# Fitting a minibinder to the strands of an archaeal ATPase domain

A protein surface built from β-strands poses a double chemical problem. Its backbone amides need hydrogen-bond partners in the right register, while the nonpolar side chains around them need a matching shape to shield them from water. Here the target is an AAA-type ATPase core domain-containing protein from a Thorarchaeota archaeon, and the binder is an 84-residue miniprotein.

Target sequence: MSAVEFLEFIGALHGRNGEALNRRIDSLLSILGLEGRQNDLLESYSSGMKQKVLVASTLLHEPRLVFLDEPTSRLDPAASALVKDLILVLAEETETSFFICTHQTSFAEDVCDVIGILNAGQLVAHDSPAGIIENLNVSDLEEAYLKIVGGHVDKAALLAWR

Starting binder: SKQFKSLGEALAYLFYSPRKNKVVALFNADEDEEEAASEEERKKDEEDFKKSIEEYAKENGDDDEEFIEEMKEAGEEFLKRLQQ

Co-folded model of the target and the binder:
Amino acid sequence: MSAVEFLEFIGALHGRNGEALNRRIDSLLSILGLEGRQNDLLESYSSGMKQKVLVASTLLHEPRLVFLDEPTSRLDPAASALVKDLILVLAEETETSFFICTHQTSFAEDVCDVIGILNAGQLVAHDSPAGIIENLNVSDLEEAYLKIVGGHVDKAALLAWR
Amino acid sequence: SKQFKSLGEALAYLFYSPRKNKVVALFNADEDEEEAASEEERKKDEEDFKKSIEEYAKENGDDDEEFIEEMKEAGEEFLKRLQQ
Repeated sequence: MSAVEFLEFIGALHGRNGEALNRRIDSLLSILGLEGRQNDLLESYSSGMKQKVLVASTLLHEPRLVFLDEPTSRLDPAASALVKDLILVLAEETETSFFICTHQTSFAEDVCDVIGILNAGQLVAHDSPAGIIENLNVSDLEEAYLKIVGGHVDKAALLAWR
Repeated sequence: SKQFKSLGEALAYLFYSPRKNKVVALFNADEDEEEAASEEERKKDEEDFKKSIEEYAKENGDDDEEFIEEMKEAGEEFLKRLQQ
């Protein structure tokens, strides 16, 4: 199955077909840096290329809420920036909202209005990235996350295997 | 921090915030240490989630029933992934 065939299938599931869908597919793949690769088999794609196709598949039908699971975890920096920009533009210029699961703190700092941190079944943080950082008196979200979940590891413990 | 009786309630609280915010992220610290939930726990979490979404919508006077149903469906699917 090629990328185009997959996206056509997803479009059909949401009642989309024809030339308007195909133009949209071509445009999304071009924006994601896959122009000219539409007819290549998905099994020939890298994990990052497959991730881009998955992101495109969530956007095809213009949903009001987009759920993304680790959308940039397999992407190089340039591709990650493209996905960030796409999320930001859609959030600013359309009625689209995004709910994102991620472990990448720098990504969340760049794009998110609000972050929730779930630990031991409790939502232990629920604020803007800046709010979380300021309230914990740390320098970035990574430090905030580690402070909340107890991720500081003693040097002696790190060396105990030797 | 905000205390909740169940995972379903906690997620409903976070999911409902997209009505006011455009991009919301979840960091799940429990993912690496979670044990699989029982069928009964999964069903309870899903019920608590949907009930909480309805309560938040009522409290805020939100009458966009179609979007509220989208929210319930998306969160239910997310709960299934978390509890695998």

At the outset, the binder's strand pairs with target strands on both sides, and its first and third helices rest on the adjoining surface. Each variant is made from the best design so far, called the parent, and compared with it. All structures and outcomes here are computed predictions, not laboratory measurements.

## The central strand and its surroundings

The first variant changes Phe27 to Ala, Phe67 to Tyr and Phe78 to Leu. In the parent, Phe27 lies among target residues including Thr102, Ile115 and Tyr145, Phe67 meets the target's Arg64 and Leu65, and Phe78 touches the target's Phe67, Phe99 and Cys101. Computed binding holds level, and the parent stays. Ala27 keeps its backbone hydrogen bonds but packs only against target Tyr145, Tyr67 keeps the old partners, and Leu78 loses target Cys101. The large ring at 27 seems dispensable, although the other changes could be compensating.

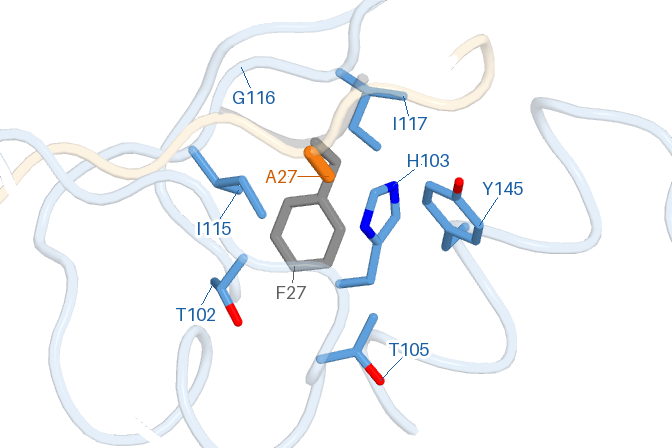
Phe27 to Ala near the target's Thr102, Ile115 and Tyr145, with the old side chain gray, the new one orange and target residues blue. Each close-up shows one of several predicted models, with close polar atoms joined by dashes; some don't hold up in repeat predictions, and the text doesn't count them.

Next comes Ala29 to Met, at a loop residue that bonds to the backbone of target Leu118 and touches Asn119. The variant is predicted to bind about as well as the parent and is set aside. Methionine reaches the target's Ile117, Tyr145, Ile148 and Val149, but binder Phe27 loses some packing, which may offset the gain.

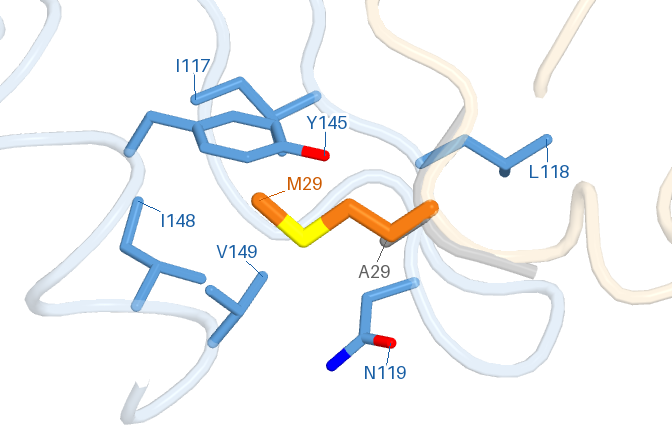
Ala29 to Met, with the target's Ile117, Tyr145, Ile148 and Val149.

Leu26 to Val shortens a strand residue that rests on the target's Phe99 and Cys101. Computed binding is essentially unchanged, so leucine stays. Valine trades target Cys101 for Leu118 and preserves the backbone pairing, suggesting that either aliphatic side chain serves.

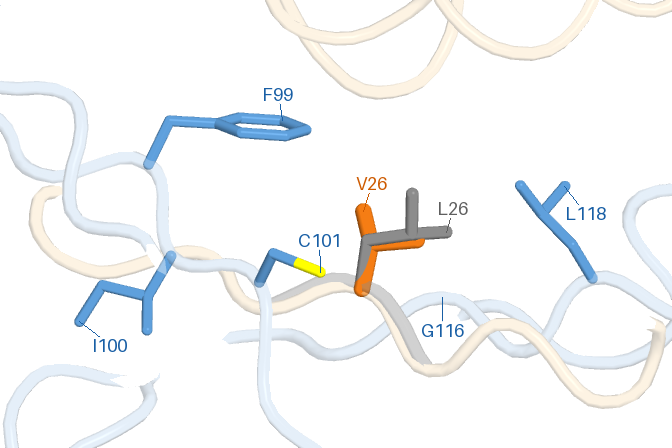
Leu26 to Val among the target's Phe99, Cys101 and Leu118.

The same position is changed again in a variant combining Leu7 to His, Arg19 to Leu and Leu26 to Tyr. Leu7 touches target Leu118, and Arg19 sits near the like charge of target Arg64. Computed binding goes down, and the variant is dropped. His7 still meets target Leu118, Tyr26 adds it as a partner, and Leu19 removes the charge repulsion. Polar groups on a greasy surface may be costly, but no single change can be blamed.

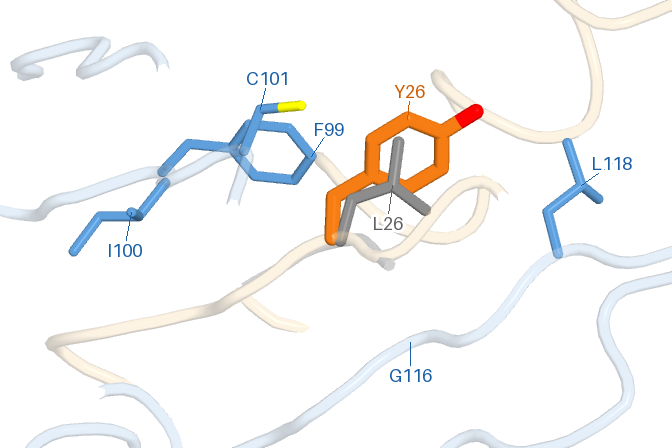
Leu26 to Tyr, with the target's Phe99, Cys101 and Leu118.

## The pocket by Phe98 and the binder's amino-terminal region

Val23 to Ile adds a methyl group where the binder's strand faces the target's Ile87, Phe98, Val111 and Cys112. Computed binding goes up, and this variant becomes the parent. Isoleucine keeps those contacts and also reaches target Ala91. It may fill the nonpolar pocket a little more fully in this design, though small gains in packing also appear elsewhere.

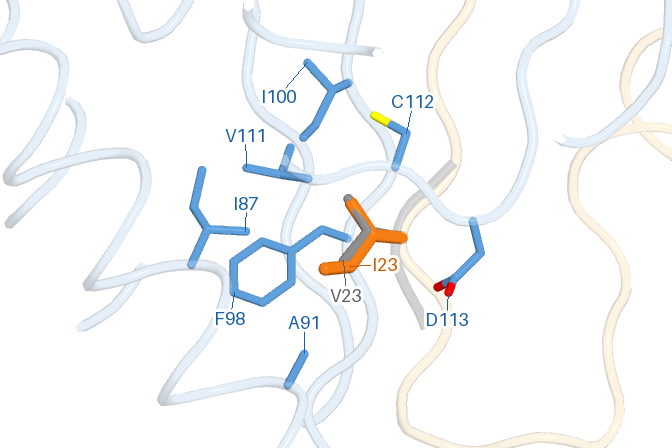
Val23 to Ile beside the target's Ile87, Ala91, Phe98 and Val111.

Pro18 to Leu replaces a residue in the first helix that has no consistent target contact in this parent. The variant is predicted to bind better and is carried forward. Leu18 settles against the target's Leu65 and Phe99, while binder Ser17 gains a hydrogen bond to target His126. Leucine probably helps by covering nonpolar surface, and it also restores the backbone NH that proline lacks.

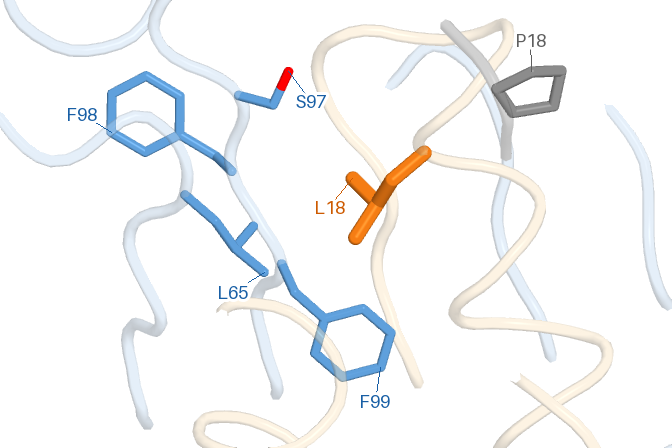
Pro18 to Leu near the target's Leu65 and Phe99, with the old binder laid onto the new pose.

Gln3 to Arg alters a loop residue that only grazes target Gln122. Predicted binding stays much the same, and the change is not kept. Arginine makes equally little contact, so its charge presumably finds no use here.

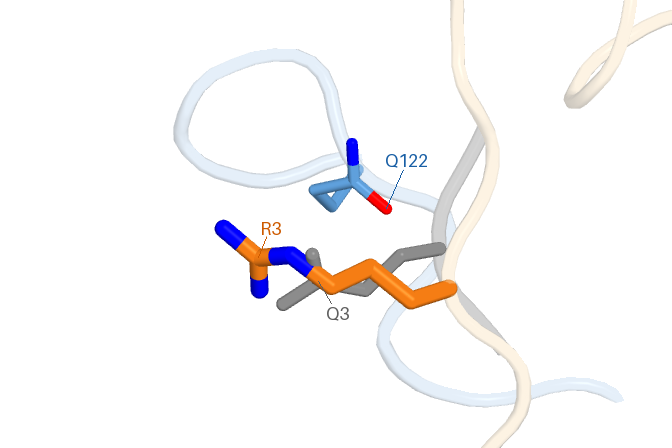
Gln3 to Arg beside the target's Gln122.

## The strand and the third helix

One variant combines Phe27 to Ile, Asp30 to Ser and Phe78 to Tyr. Phe27 spans the target surface from Thr102 to Tyr145, Asp30 bonds to the backbone of target Ala120 and Gly121, and Phe78 touches the target's Phe67 and Cys101. Computed binding goes up, and all three changes enter the parent. Ile27 packs against just the target's Ile115 and Tyr145, Ser30 keeps the bond to target Ala120, and Tyr78 retains the old contacts. Binder Leu26 and Asn28 now touch target Leu118. A β-branched residue may seat the strand more comfortably, but the credit belongs to the combination.

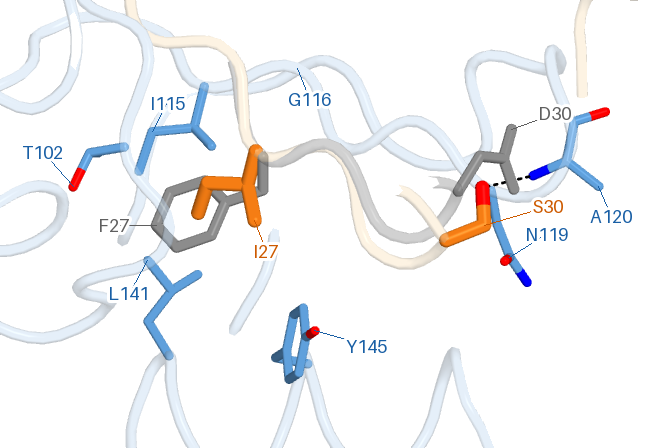
Phe27 to Ile and Asp30 to Ser, with the target's Ile115, Asn119, Ala120 and Tyr145.

Ile23 to Tyr arrives together with Glu70 to Ser and Arg81 to Phe. Ile23 occupies the pocket by target Phe98, Glu70 bonds to the backbone of target Arg64 and Leu65, and Arg81 forms a salt bridge with target Asp69. This variant is predicted to bind worse and is discarded. Tyr23 extends to target Leu88 and Phe81 meets target Phe67, but the hydrogen bonds from position 70 and the salt bridge vanish. Either those losses or crowding in the pocket could be responsible.

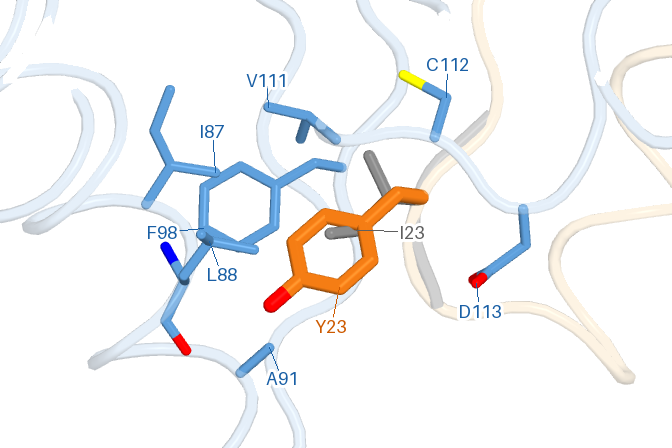
Ile23 to Tyr among the target's Ile87, Leu88, Ala91 and Phe98.

Glu70 to Gln, made alone, removes the charge from the side chain that bonds to the target backbone at Arg64 and Leu65. Computed binding barely moves, and glutamate remains. Glutamine preserves the hydrogen bonds, which suggests that the charge itself is not essential.

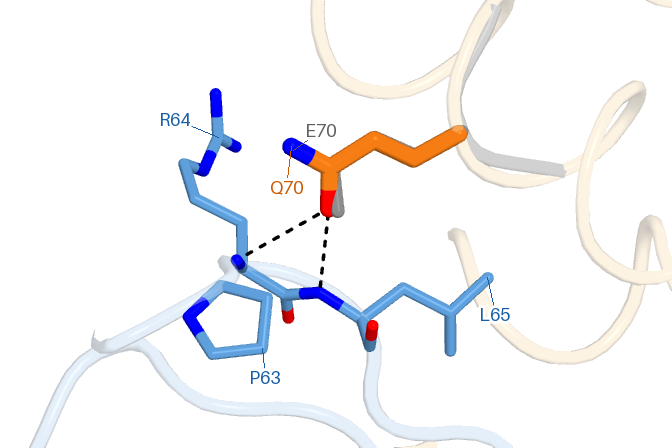
Glu70 to Gln next to the target's Pro63, Arg64 and Leu65.

Another variant carries Leu26 to Gln, Phe67 to Leu and Glu77 to Pro. Leu26 covers the target's Phe99 and Leu118, Phe67 meets the target's Arg64, Leu65 and Ser97, and Glu77 touches the target's Phe67. Computed binding goes down sharply, so the parent stands. Gln26 puts an amide against the same nonpolar partners, Leu67 retains only target Arg64, and Pro77 has no stable contact. Proline may also distort the third helix, and any of these effects could contribute.

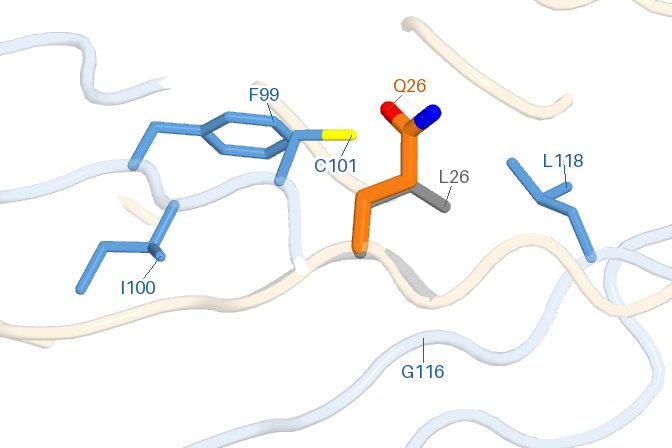
Leu26 to Gln, with the target's Phe99, Cys101 and Leu118.

## Where the strand turns into a loop

Ala29 to Ile enlarges a residue now touching the target's Asn119 and Tyr145. The prediction shows no real difference in binding, and alanine stays. Like methionine, isoleucine reaches the target's Ile117, Ile148 and Val149. This patch apparently accepts extra bulk without rewarding it.

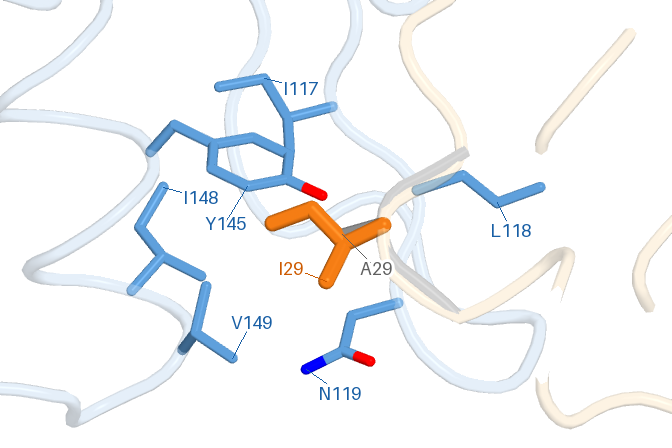
Ala29 to Ile near the target's Ile117, Tyr145, Ile148 and Val149.

Asn28 to Tyr puts a ring where asparagine rests on target Leu118. The variant is predicted to bind worse and is not kept. Tyr28 leaves target Leu118 for Cys101 and His103, and binder Ser30 loses its hydrogen bond to target Ala120. Accommodating the ring may shift the neighbouring loop.

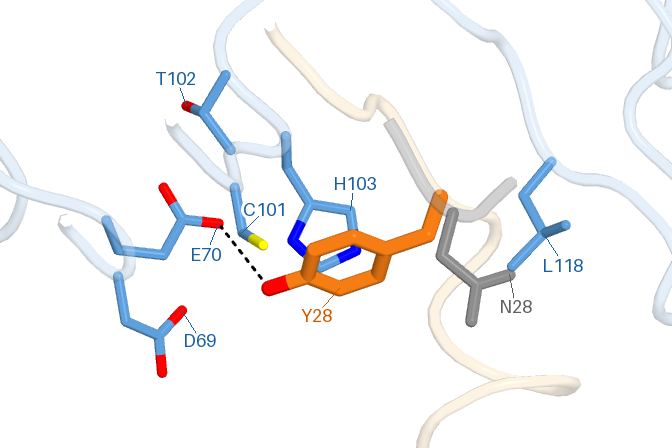
Asn28 to Tyr, with the target's Cys101, His103 and Leu118.

Asn28 to Tyr then appears alongside Phe4 to Leu and Phe67 to Gly. Phe4 touches target Leu123 and bonds through its backbone to Gln122, while Phe67 covers the target's Arg64, Leu65 and Ser97. Computed binding goes down a long way, and the parent is retained. Tyr28 gains a hydrogen bond to target Asp69, but Leu4 loses the bond to target Gln122, and Gly67 has no lasting contact. Stripping away a ring and putting flexible glycine in a helix plausibly adds to the cost of Tyr28.

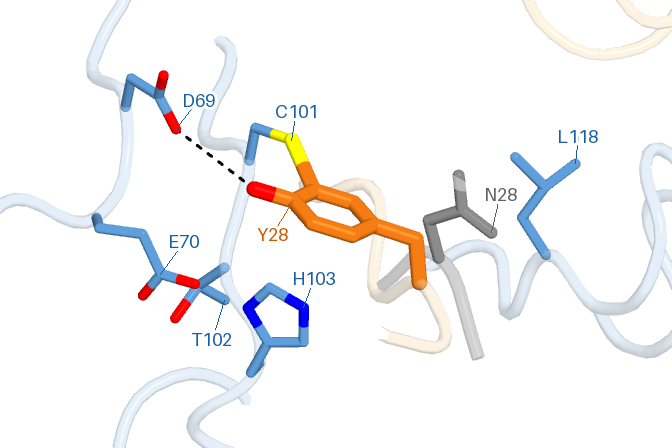
Asn28 to Tyr near the target's Asp69, Cys101, His103 and Leu118.

## The surface around Phe99 and the neighbouring pocket

Tyr13 to Phe removes a hydroxyl from a ring lying on the target's Leu123 and His126. Computed binding is about the same, so tyrosine stays. Phenylalanine keeps both contacts, implying that the hydroxyl adds little.

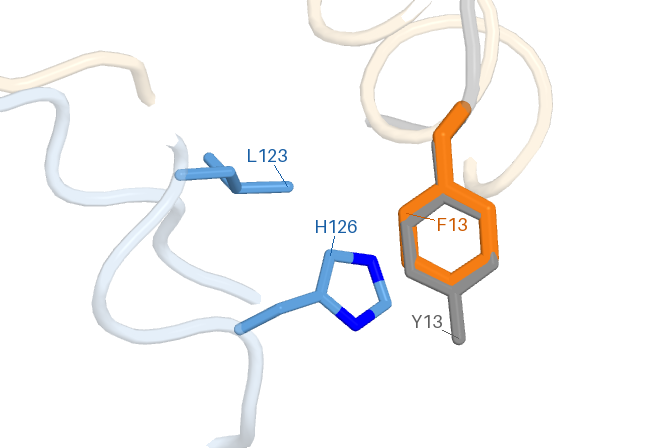
Tyr13 to Phe against the target's Leu123 and His126.

Phe15 to Ile changes a helix residue that touches target Phe99. This variant is predicted to bind on a par with the parent, which is kept. Isoleucine still meets target Phe99, so an aromatic side chain seems unnecessary here.

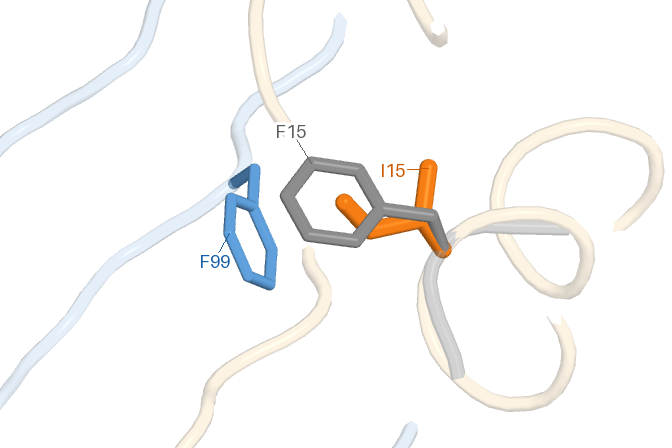
Phe15 to Ile beside the target's Phe99.

Leu26 to Phe is combined with Asp64 to Glu and Glu77 to Leu. Leu26 sits on the target's Phe99 and Leu118, Asp64 forms a salt bridge with target Arg64, and Glu77 touches target Phe67. Computed binding goes down, and the variant is dropped. Phe26 and Glu64 keep the old partners, while Leu77 only brushes target Phe67. Binder Leu7 and Asn28 both lose target Leu118, perhaps displaced by the larger ring, though the changes cannot be separated.

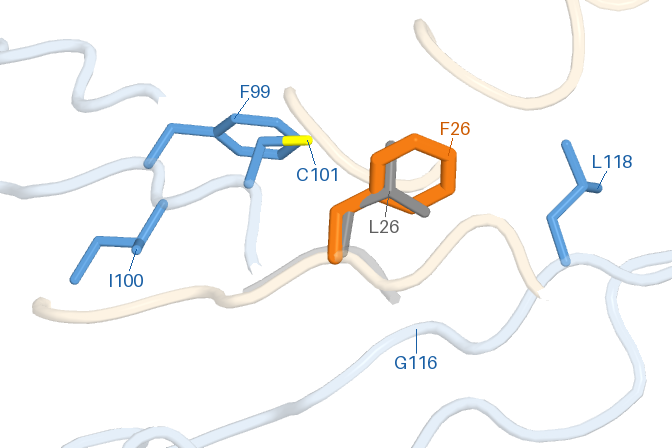
Leu26 to Phe among the target's Phe99, Cys101 and Leu118.

Ile23 to Val restores the original residue where isoleucine touches the target's Ala91, Phe98, Val111 and Cys112. Predicted binding hardly changes, and isoleucine stays. Valine trades target Ala91 for Ile87. The earlier advantage of isoleucine may therefore depend on the rest of the binder, and the contacts do not show why.

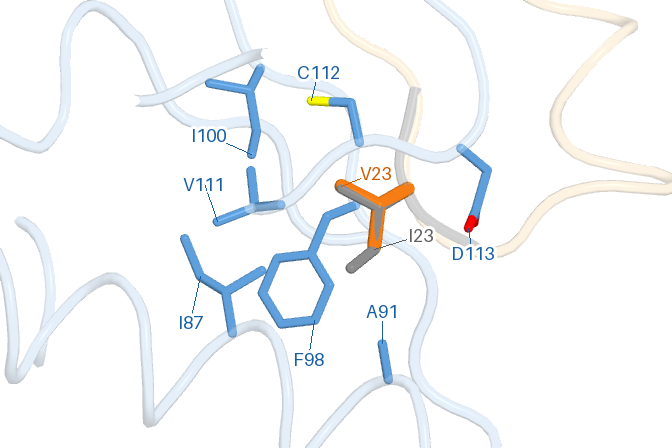
Ile23 to Val, with the target's Ile87, Ala91, Phe98 and Val111.

## What this target asks of a binder

The best design carries Pro18 to Leu, Val23 to Ile, Phe27 to Ile, Asp30 to Ser and Phe78 to Tyr. It is predicted to bind far better than the starting design, with a confidently modelled interface.

Final binder: SKQFKSLGEALAYLFYSLRKNKIVALINASEDEEEAASEEERKKDEEDFKKSIEEYAKENGDDDEEFIEEMKEAGEEYLKRLQQ

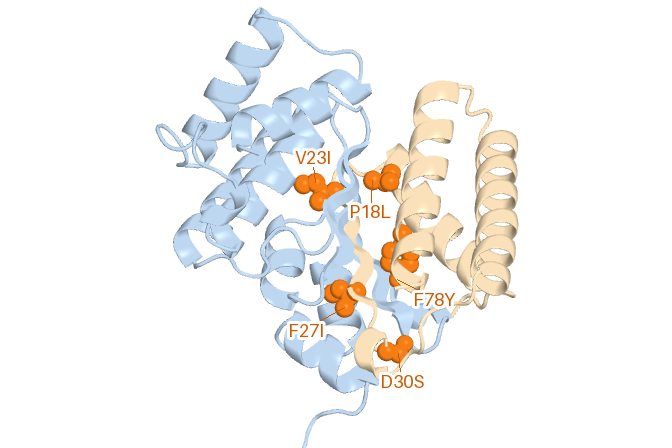
The final complex, with the target pale blue, the binder pale orange and side chains that differ from the start shown as orange spheres.

The predictions favor a binder whose residues 22 to 29 pair through their backbone with target residues 98 to 102 on one side and 113 to 118 on the other. Along that stretch they favor moderate aliphatic side chains: Ile or Val at 23, Leu or Val at 26, and Ile at 27, the last supported only in company with Ser30 and Tyr78. Position 28 does better with Asn than Tyr, and position 29 needs nothing larger than Ala.

Around the strand, they favor Leu at binder position 18 to cover the target's Leu65 and Phe99, with nonpolar packing from positions 13 and 15. The third helix is best left with an aromatic ring at 67, a hydrogen-bonding Glu or Gln at 70, and Arg81 facing target Asp69.

Apart from Tyr28, the warnings come from combined changes and are less certain. They argue against aromatic residues at 23, aromatic or polar residues at 26, a smaller side chain at 67, and proline or glycine within the third helix. On this target, touching more residues does not by itself raise predicted binding.